# Editing a nanobody against a MoaD/ThiS family protein

The target was a MoaD/ThiS family protein from Acidobacteriota.

Target sequence: MKIFIPTPLRVYADKQDAVQVDAQTVGEALSALTSQHPDLRKHLYSDEGKLRAFVNVYLNDEDVRYLPEKEGTTVSEADSLSIIPSIAGGR

Starting nanobody, numbered sequentially like the target: QVQLQESGGGLVQAGGSLRLSCAASGSDIDFDVMGWYRQAPGKEREFVAGIIFDYLIAYADSVKGRFTISRDNDTVYLQMNSLKPEDTAVYYCAADRDGDVPRSDDYDYWGQGTQVTVSS

Here is the predicted structure of the unmutated complex.
Amino acid sequence: MKIFIPTPLRVYADKQDAVQVDAQTVGEALSALTSQHPDLRKHLYSDEGKLRAFVNVYLNDEDVRYLPEKEGTTVSEADSLSIIPSIAGGR
Amino acid sequence: QVQLQESGGGLVQAGGSLRLSCAASGSDIDFDVMGWYRQAPGKEREFVAGIIFDYLIAYADSVKGRFTISRDNDTVYLQMNSLKPEDTAVYYCAADRDGDVPRSDDYDYWGQGTQVTVSS
């Protein structure tokens, strides 16, 4: 499946706008991404291993945080992830 | 032991510019968040600008369009243009090792402050 990389993070993914990974869930896809590109890890996860509050992950057009299974959501080759860092509410 | 040191403050006429710098010393850990705060006499300390890594930036409404925050590793800068007498304050650098917000009142490290005085 394809993971779209936001512009400011492409420097940490060999300047690619998308990375291809093999995964069965959203969580496995993000783990494969950070295994292939270790410099992305600190930008996506805190030291405690939690997805950072300013990092939004969309499975196709749906925010994964609002899916019933969240990162455990099953994915297929036709699916894509989008990583979008943003600051809500001006914080 | 981590220490933050601000520089670049001073006296400037209204409409003028100043560039503040803040450098960390003794740090073994990269900061996720750096920012600038200010405090005028008799007022509470207020947020001015913050940056997460080098790509998520927030400004206070009162400085938006006039001030620019930027960063080079553990050195943070504040370019202040079109200065007003209301910008007169002590400016503080702040840093947080594992923060997720650019507007925190509870940063891990604070500098000693640099005075900015804007005369009319």

All structures and outcomes here came from computational prediction, not measurement, and real binding may differ.

## 1. F53Q

The edit F53Q greatly weakened predicted binding relative to the starting design. In the binder's CDR2 loop, F53 had packed against target K42, H43, R52 and F54. Glutamine hydrogen-bonded to H43 but packed only against F54, and binder Y55 lost its hold on H43. A new polar bond apparently could not replace the ring's broad contact.

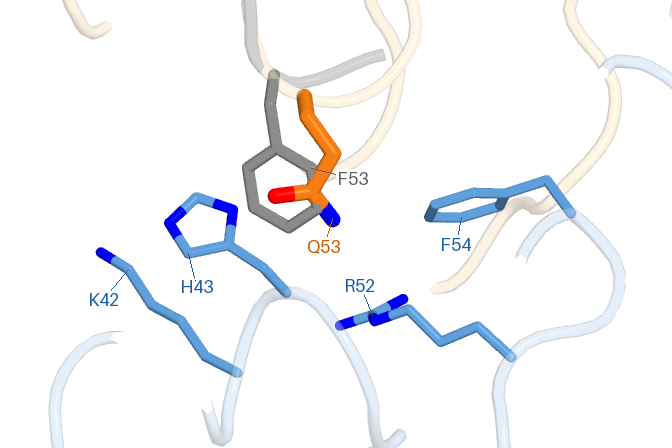
F53Q beside target K42, H43, R52 and F54, with the old side chain gray, the new one orange and target residues blue. Dashes in these pictures mark polar contacts in a single prediction; only those that persist from model to model count as bonds in the text.

## 2. F53D

F53D was a heavy loser for predicted binding, and the complex could not be modelled with confidence. Aspartate might seem suited to target K42 and R52, but it is short and costly to bury, and it probably left the ring's space unfilled.

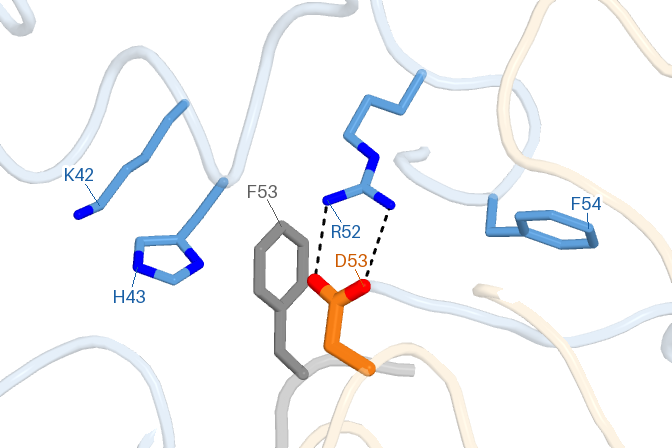
F53D with target K42, H43, R52 and F54.

## 3. G99W and S104K

Here two CDR3 edits, G99W and S104K, were examined. Expected binding fell sharply. The backbone of G99 had hydrogen-bonded to target R52, whereas tryptophan only grazed R52 and F54. S104 had brushed target R91, and lysine made no lasting contact. Losing the backbone bond may have mattered, although the edits were not tested separately.

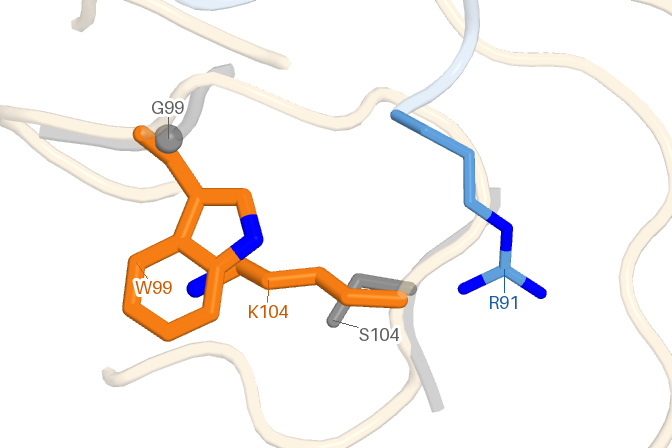
G99W and S104K with target R91.

## 4. I52Y

With I52Y, predicted binding was far weaker than in the working design, still the starting sequence. Binder I52 had packed against target F54 from CDR2, and the tyrosine variant had no reliable placement. The larger ring may have crowded a snug contact.

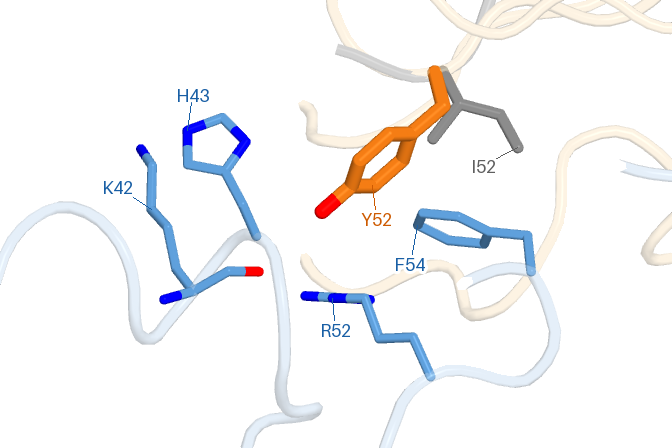
I52Y with target K42, H43, R52 and F54.

## 5. V101Q

V101Q counted as roughly neutral for predicted binding and was not kept. Valine in CDR3 had rested against target R91, while glutamine found no steady partner. Binder D98 also lost its packing against target D47 and its salt bridge to R52. These contacts seemed dispensable in this design.

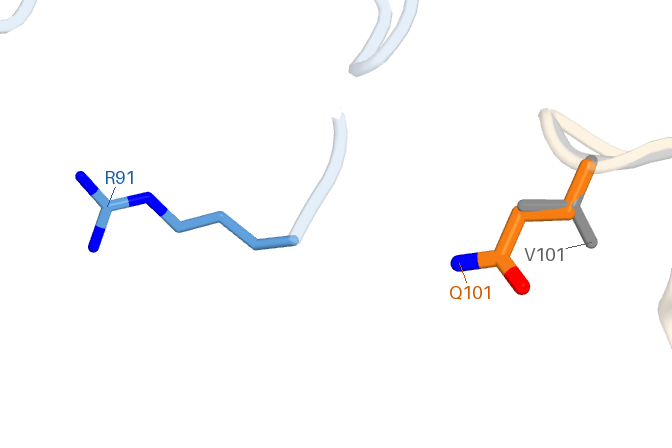
V101Q with target R91.

## 6. I52W and D98H

This design combined I52W and D98H. Modelled binding was greatly diminished, and no dependable arrangement emerged. I52 had touched target F54, while D98 had lain against target S46 and D47 and paired with R52. Tryptophan may have crowded the site, as suspected for tyrosine, but histidine's share was unknown.

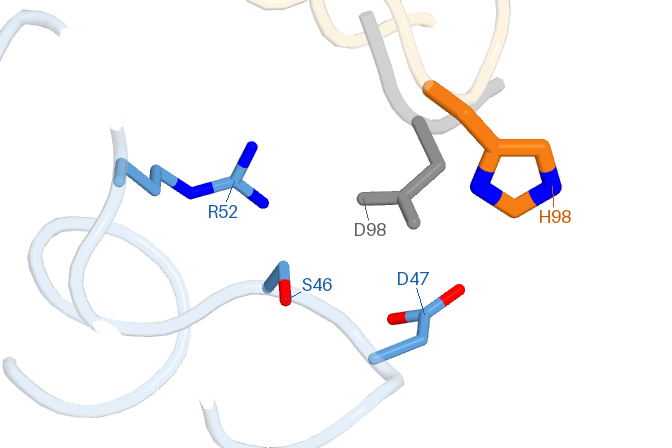
D98H with target S46, D47 and R52.

## 7. L56M and R103Y

L56M with R103Y weakened predicted binding. In CDR2, methionine retained leucine's contacts with target F54, P85, S86 and I87. In CDR3, tyrosine packed against target I87, giving up arginine's packing and backbone hydrogen bond with R91. Either that loss or a poorer methionine fit could have been responsible.

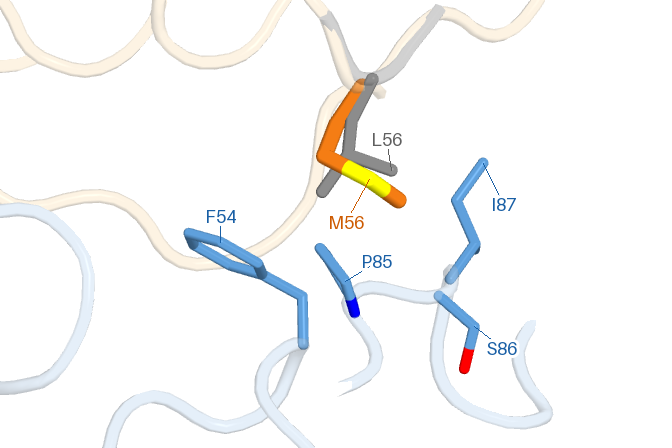
L56M with target F54, P85, S86 and I87.

## 8. P102I

P102I was a winner for predicted binding and entered the working design. Proline in CDR3 had packed against target I87 and R91, whereas isoleucine packed against I87 alone. The contacts did not themselves explain the gain. Isoleucine may have fitted its hydrophobic partner better, or removing proline may have relaxed the loop.

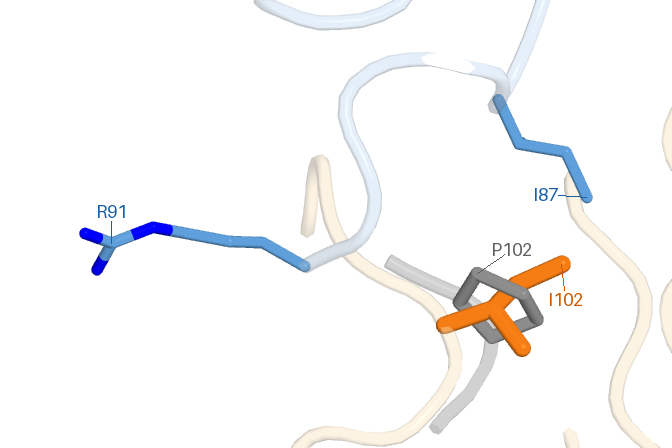
P102I with target I87 and R91.

## 9. F53I and G99L

Next, F53I and G99L were examined together. Expected binding dropped steeply, leaving the binder's position uncertain. The edits removed both the ring beside target K42, H43, R52 and F54 and the glycine whose backbone had bonded to R52. Both replacements were hydrophobic, suggesting that shape or backbone freedom also mattered.

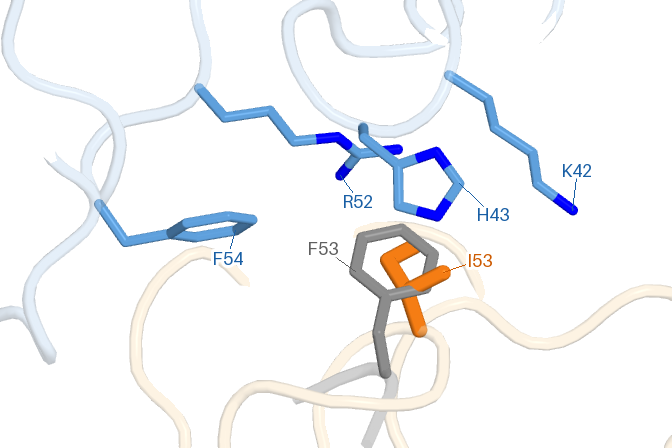
F53I with target K42, H43, R52 and F54.

## 10. D100E and V101I

D100E with V101I improved predicted binding, and both were carried into the working design. In CDR3, glutamate preserved aspartate's packing against target R52, A53 and F54, its salt bridge to R52 and its hydrogen bond to the A53 backbone. Isoleucine packed against target R91, which valine had by then only skimmed.

Meanwhile, binder F53 and G99 lost their packing and hydrogen bond, respectively, with R52. Each edit added one carbon without changing chemical character, so better reach was a plausible explanation, though neither could be credited alone.

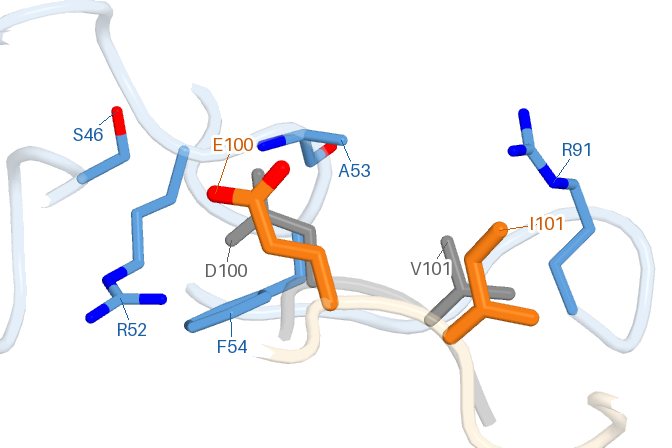
D100E and V101I with target S46, R52, A53, F54 and R91.

## 11. L56W and I101F

L56W with I101F lost heavily in predicted binding. Tryptophan kept target F54 and P85 but exchanged S86 and I87 for P8, L9 and V55, while phenylalanine lost hold of R91. The binder shifted: its V33 met target F54, and its F47 and I52 met I87, but its F53 left K42 and its Y55 left P85. The added bulk seemed to force a poorer fit despite the new contacts.

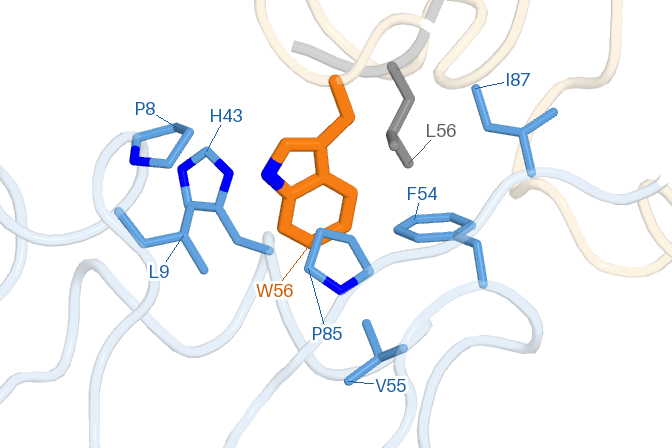
L56W with target P8, L9, H43, F54, V55, P85 and I87.

## 12. D98S and I102F

This design carried D98S and I102F. Computed binding was much reduced. Serine removed a like-charge approach to target D47 but also the salt bridge to R52. Phenylalanine still packed against target I87, yet binder I101 lost target R91 and binder R103 lost a hydrogen bond to the backbone of target G90. The ring may have displaced its neighbours, although serine could also have contributed.

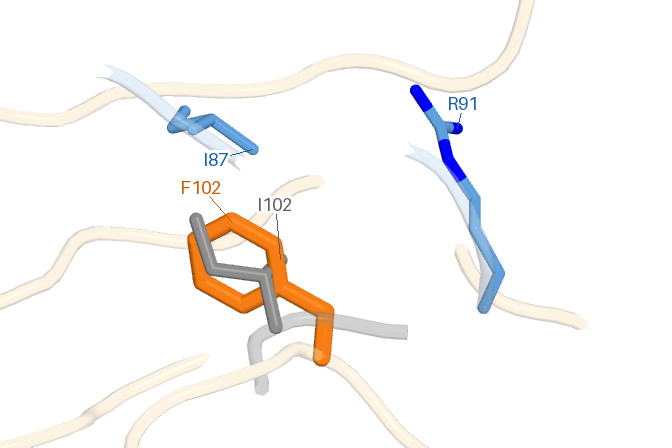
I102F with target I87 and R91.

## 13. A58V and G99D

A58V with G99D left predicted binding weaker than in the working design. Valine in CDR2 firmed up a marginal contact with target I87. Aspartate packed against target F54 and formed a salt bridge to R52, and binder R97 paired with target D47. However, binder E100 lost its packing and salt bridge with R52, suggesting that the adjacent acids competed for one arginine.

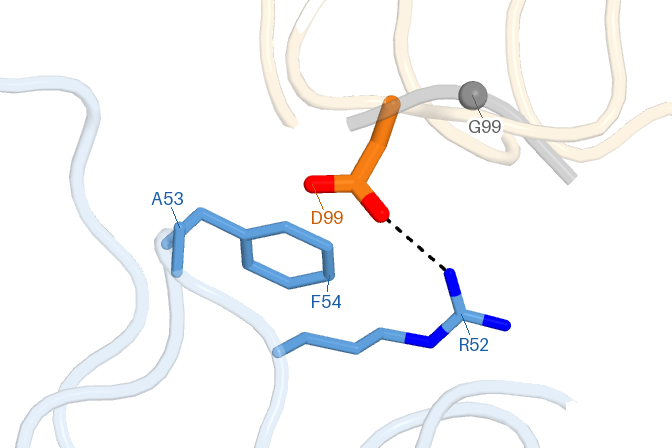
G99D with target R52, A53 and F54.

## 14. Y55R and L56S

Y55R with L56S was a major loser for expected binding, with no trustworthy model of the complex. In CDR2, Y55 had packed against target P8, L9, H43 and P85 and hydrogen-bonded to H43, while L56 had covered the adjoining patch. Charged and small polar side chains probably suited this largely nonpolar surface poorly.

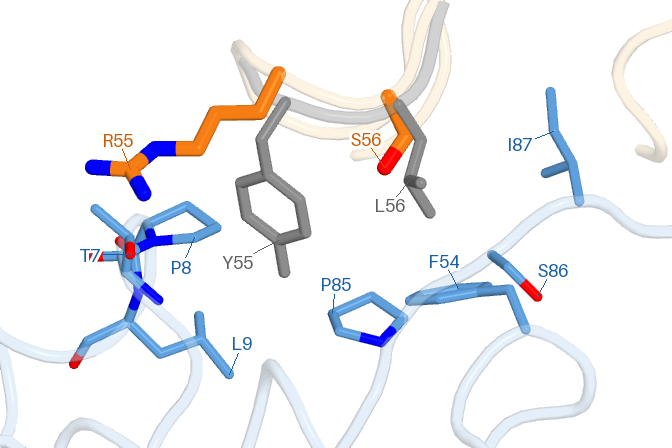
Y55R and L56S laid onto the earlier design's pose, with target T7, P8, L9, F54, P85, S86 and I87.

## 15. F53Y and E100M

Here F53Y was paired with E100M. Predicted binding fell greatly, and the binder could not be placed reliably. Tyrosine added a hydroxyl to the ring beside target K42, H43 and F54. Methionine lacked the carboxylate that had served target R52 and the A53 backbone. That loss was a plausible cause, but the hydroxyl was never tested alone.

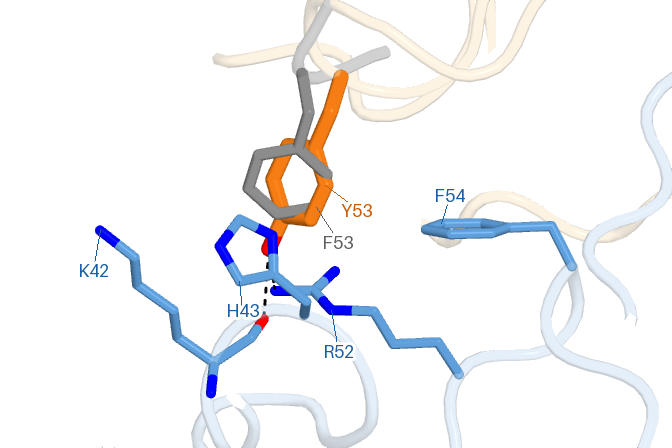
F53Y with target K42, H43, R52 and F54.

## 16. L56I

L56I greatly weakened predicted binding. Isoleucine touched the same target residues as leucine, F54, P85, S86 and I87, and binder F53 even regained target R52. The contacts therefore offered no explanation. Branching nearer the backbone may have strained the loop or fitted the surface less closely.

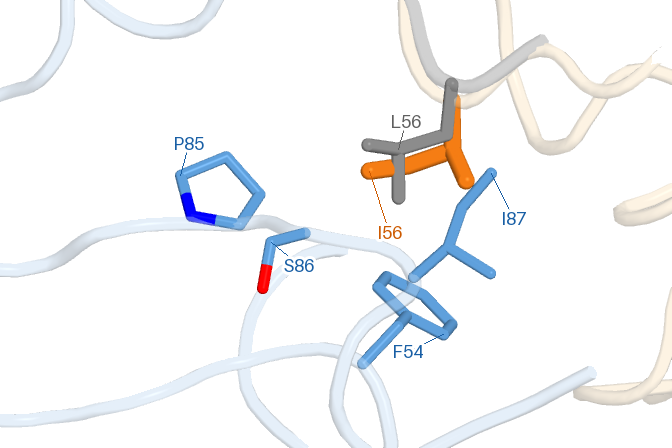
L56I with target F54, P85, S86 and I87.

## 17. D98E

D98E was about neutral for modelled binding and was not adopted. Glutamate gave up the salt bridge to target R52, instead packing against D47 and hydrogen-bonding to its backbone, with the like charges still close. Binder R103 lost its bond to target G90. The gains and losses may have balanced.

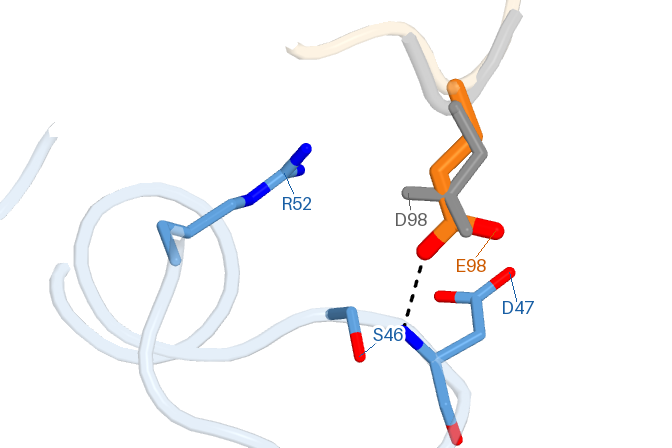
D98E with target S46, D47 and R52.

## 18. Y55D and I57V

This design tested Y55D and I57V in CDR2. Expected binding was severely diminished, and no credible placement was found. I57 had only brushed target I87, so replacing the tyrosine that lay against target P8, L9, H43 and P85 with a short acid seemed the likelier cause, though it was not isolated.

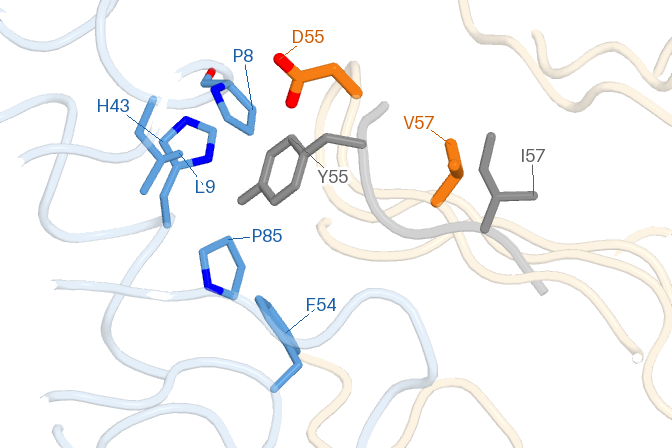
Y55D and I57V with target P8, L9, H43, F54 and P85.

## 19. L56A

With L56A, predicted binding was far below that of the working design. Alanine still touched target F54 and I87 but no longer reached P85 or S86, and binder E100 lost its packing against F54. Together with L56I, this suggested that the site needed both leucine's size and its shape.

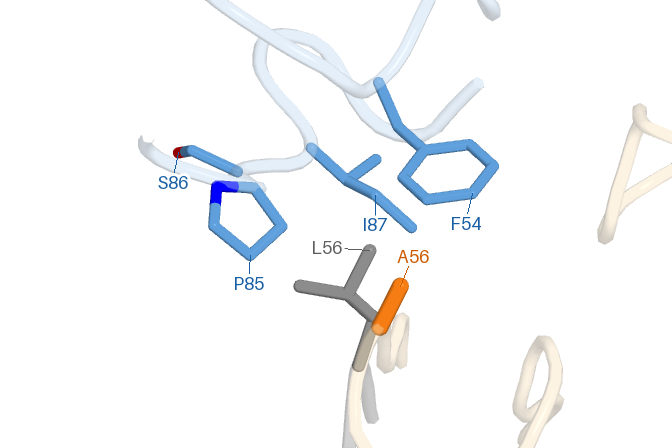
L56A with target F54, P85, S86 and I87.

## What the predictions favored

The best design carried D100E, V101I and P102I. It was predicted to bind better than the start, and its interface was modelled with confidence.

Final sequence: QVQLQESGGGLVQAGGSLRLSCAASGSDIDFDVMGWYRQAPGKEREFVAGIIFDYLIAYADSVKGRFTISRDNDTVYLQMNSLKPEDTAVYYCAADRDGEIIRSDDYDYWGQGTQVTVSS

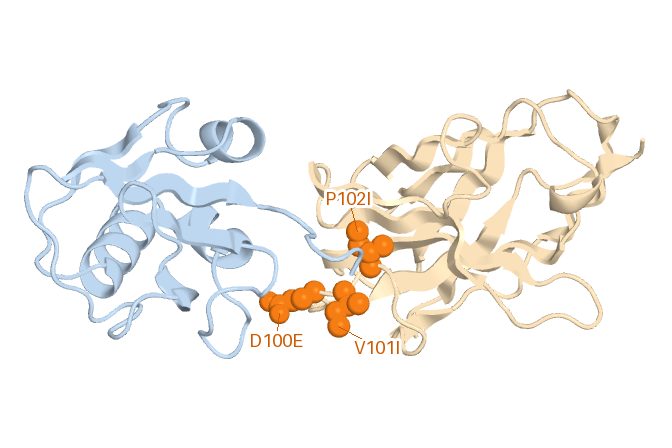
The final complex, with the target pale blue, the binder pale orange and side chains differing from the start as orange spheres.

The predictions favored preserving the hydrophobic face of the binder's CDR2: I52 against target F54, an aromatic F53 against K42, H43 and F54, Y55 against P8, L9, H43 and P85, and L56 across F54 and P85 to I87. Every design that altered one of these positions fared worse.

Around target R52, they favored an acid at binder position 100, alongside D98 and the unedited D32 of CDR1. The salt bridge from position 98 appeared less critical. Position 99 fared best as glycine, although it was only changed in paired edits. Near target R91 and I87, the best design placed isoleucines at binder positions 101 and 102, with R103 bonded to the backbone of target G90.

The changes to avoid, by these predictions, were polar replacements for the CDR2 rings, bulky aromatics at binder positions 52, 56, 101 and 102, a smaller or differently branched side chain at 56, and an extra acid at 99, bearing in mind that several were seen only in pairs.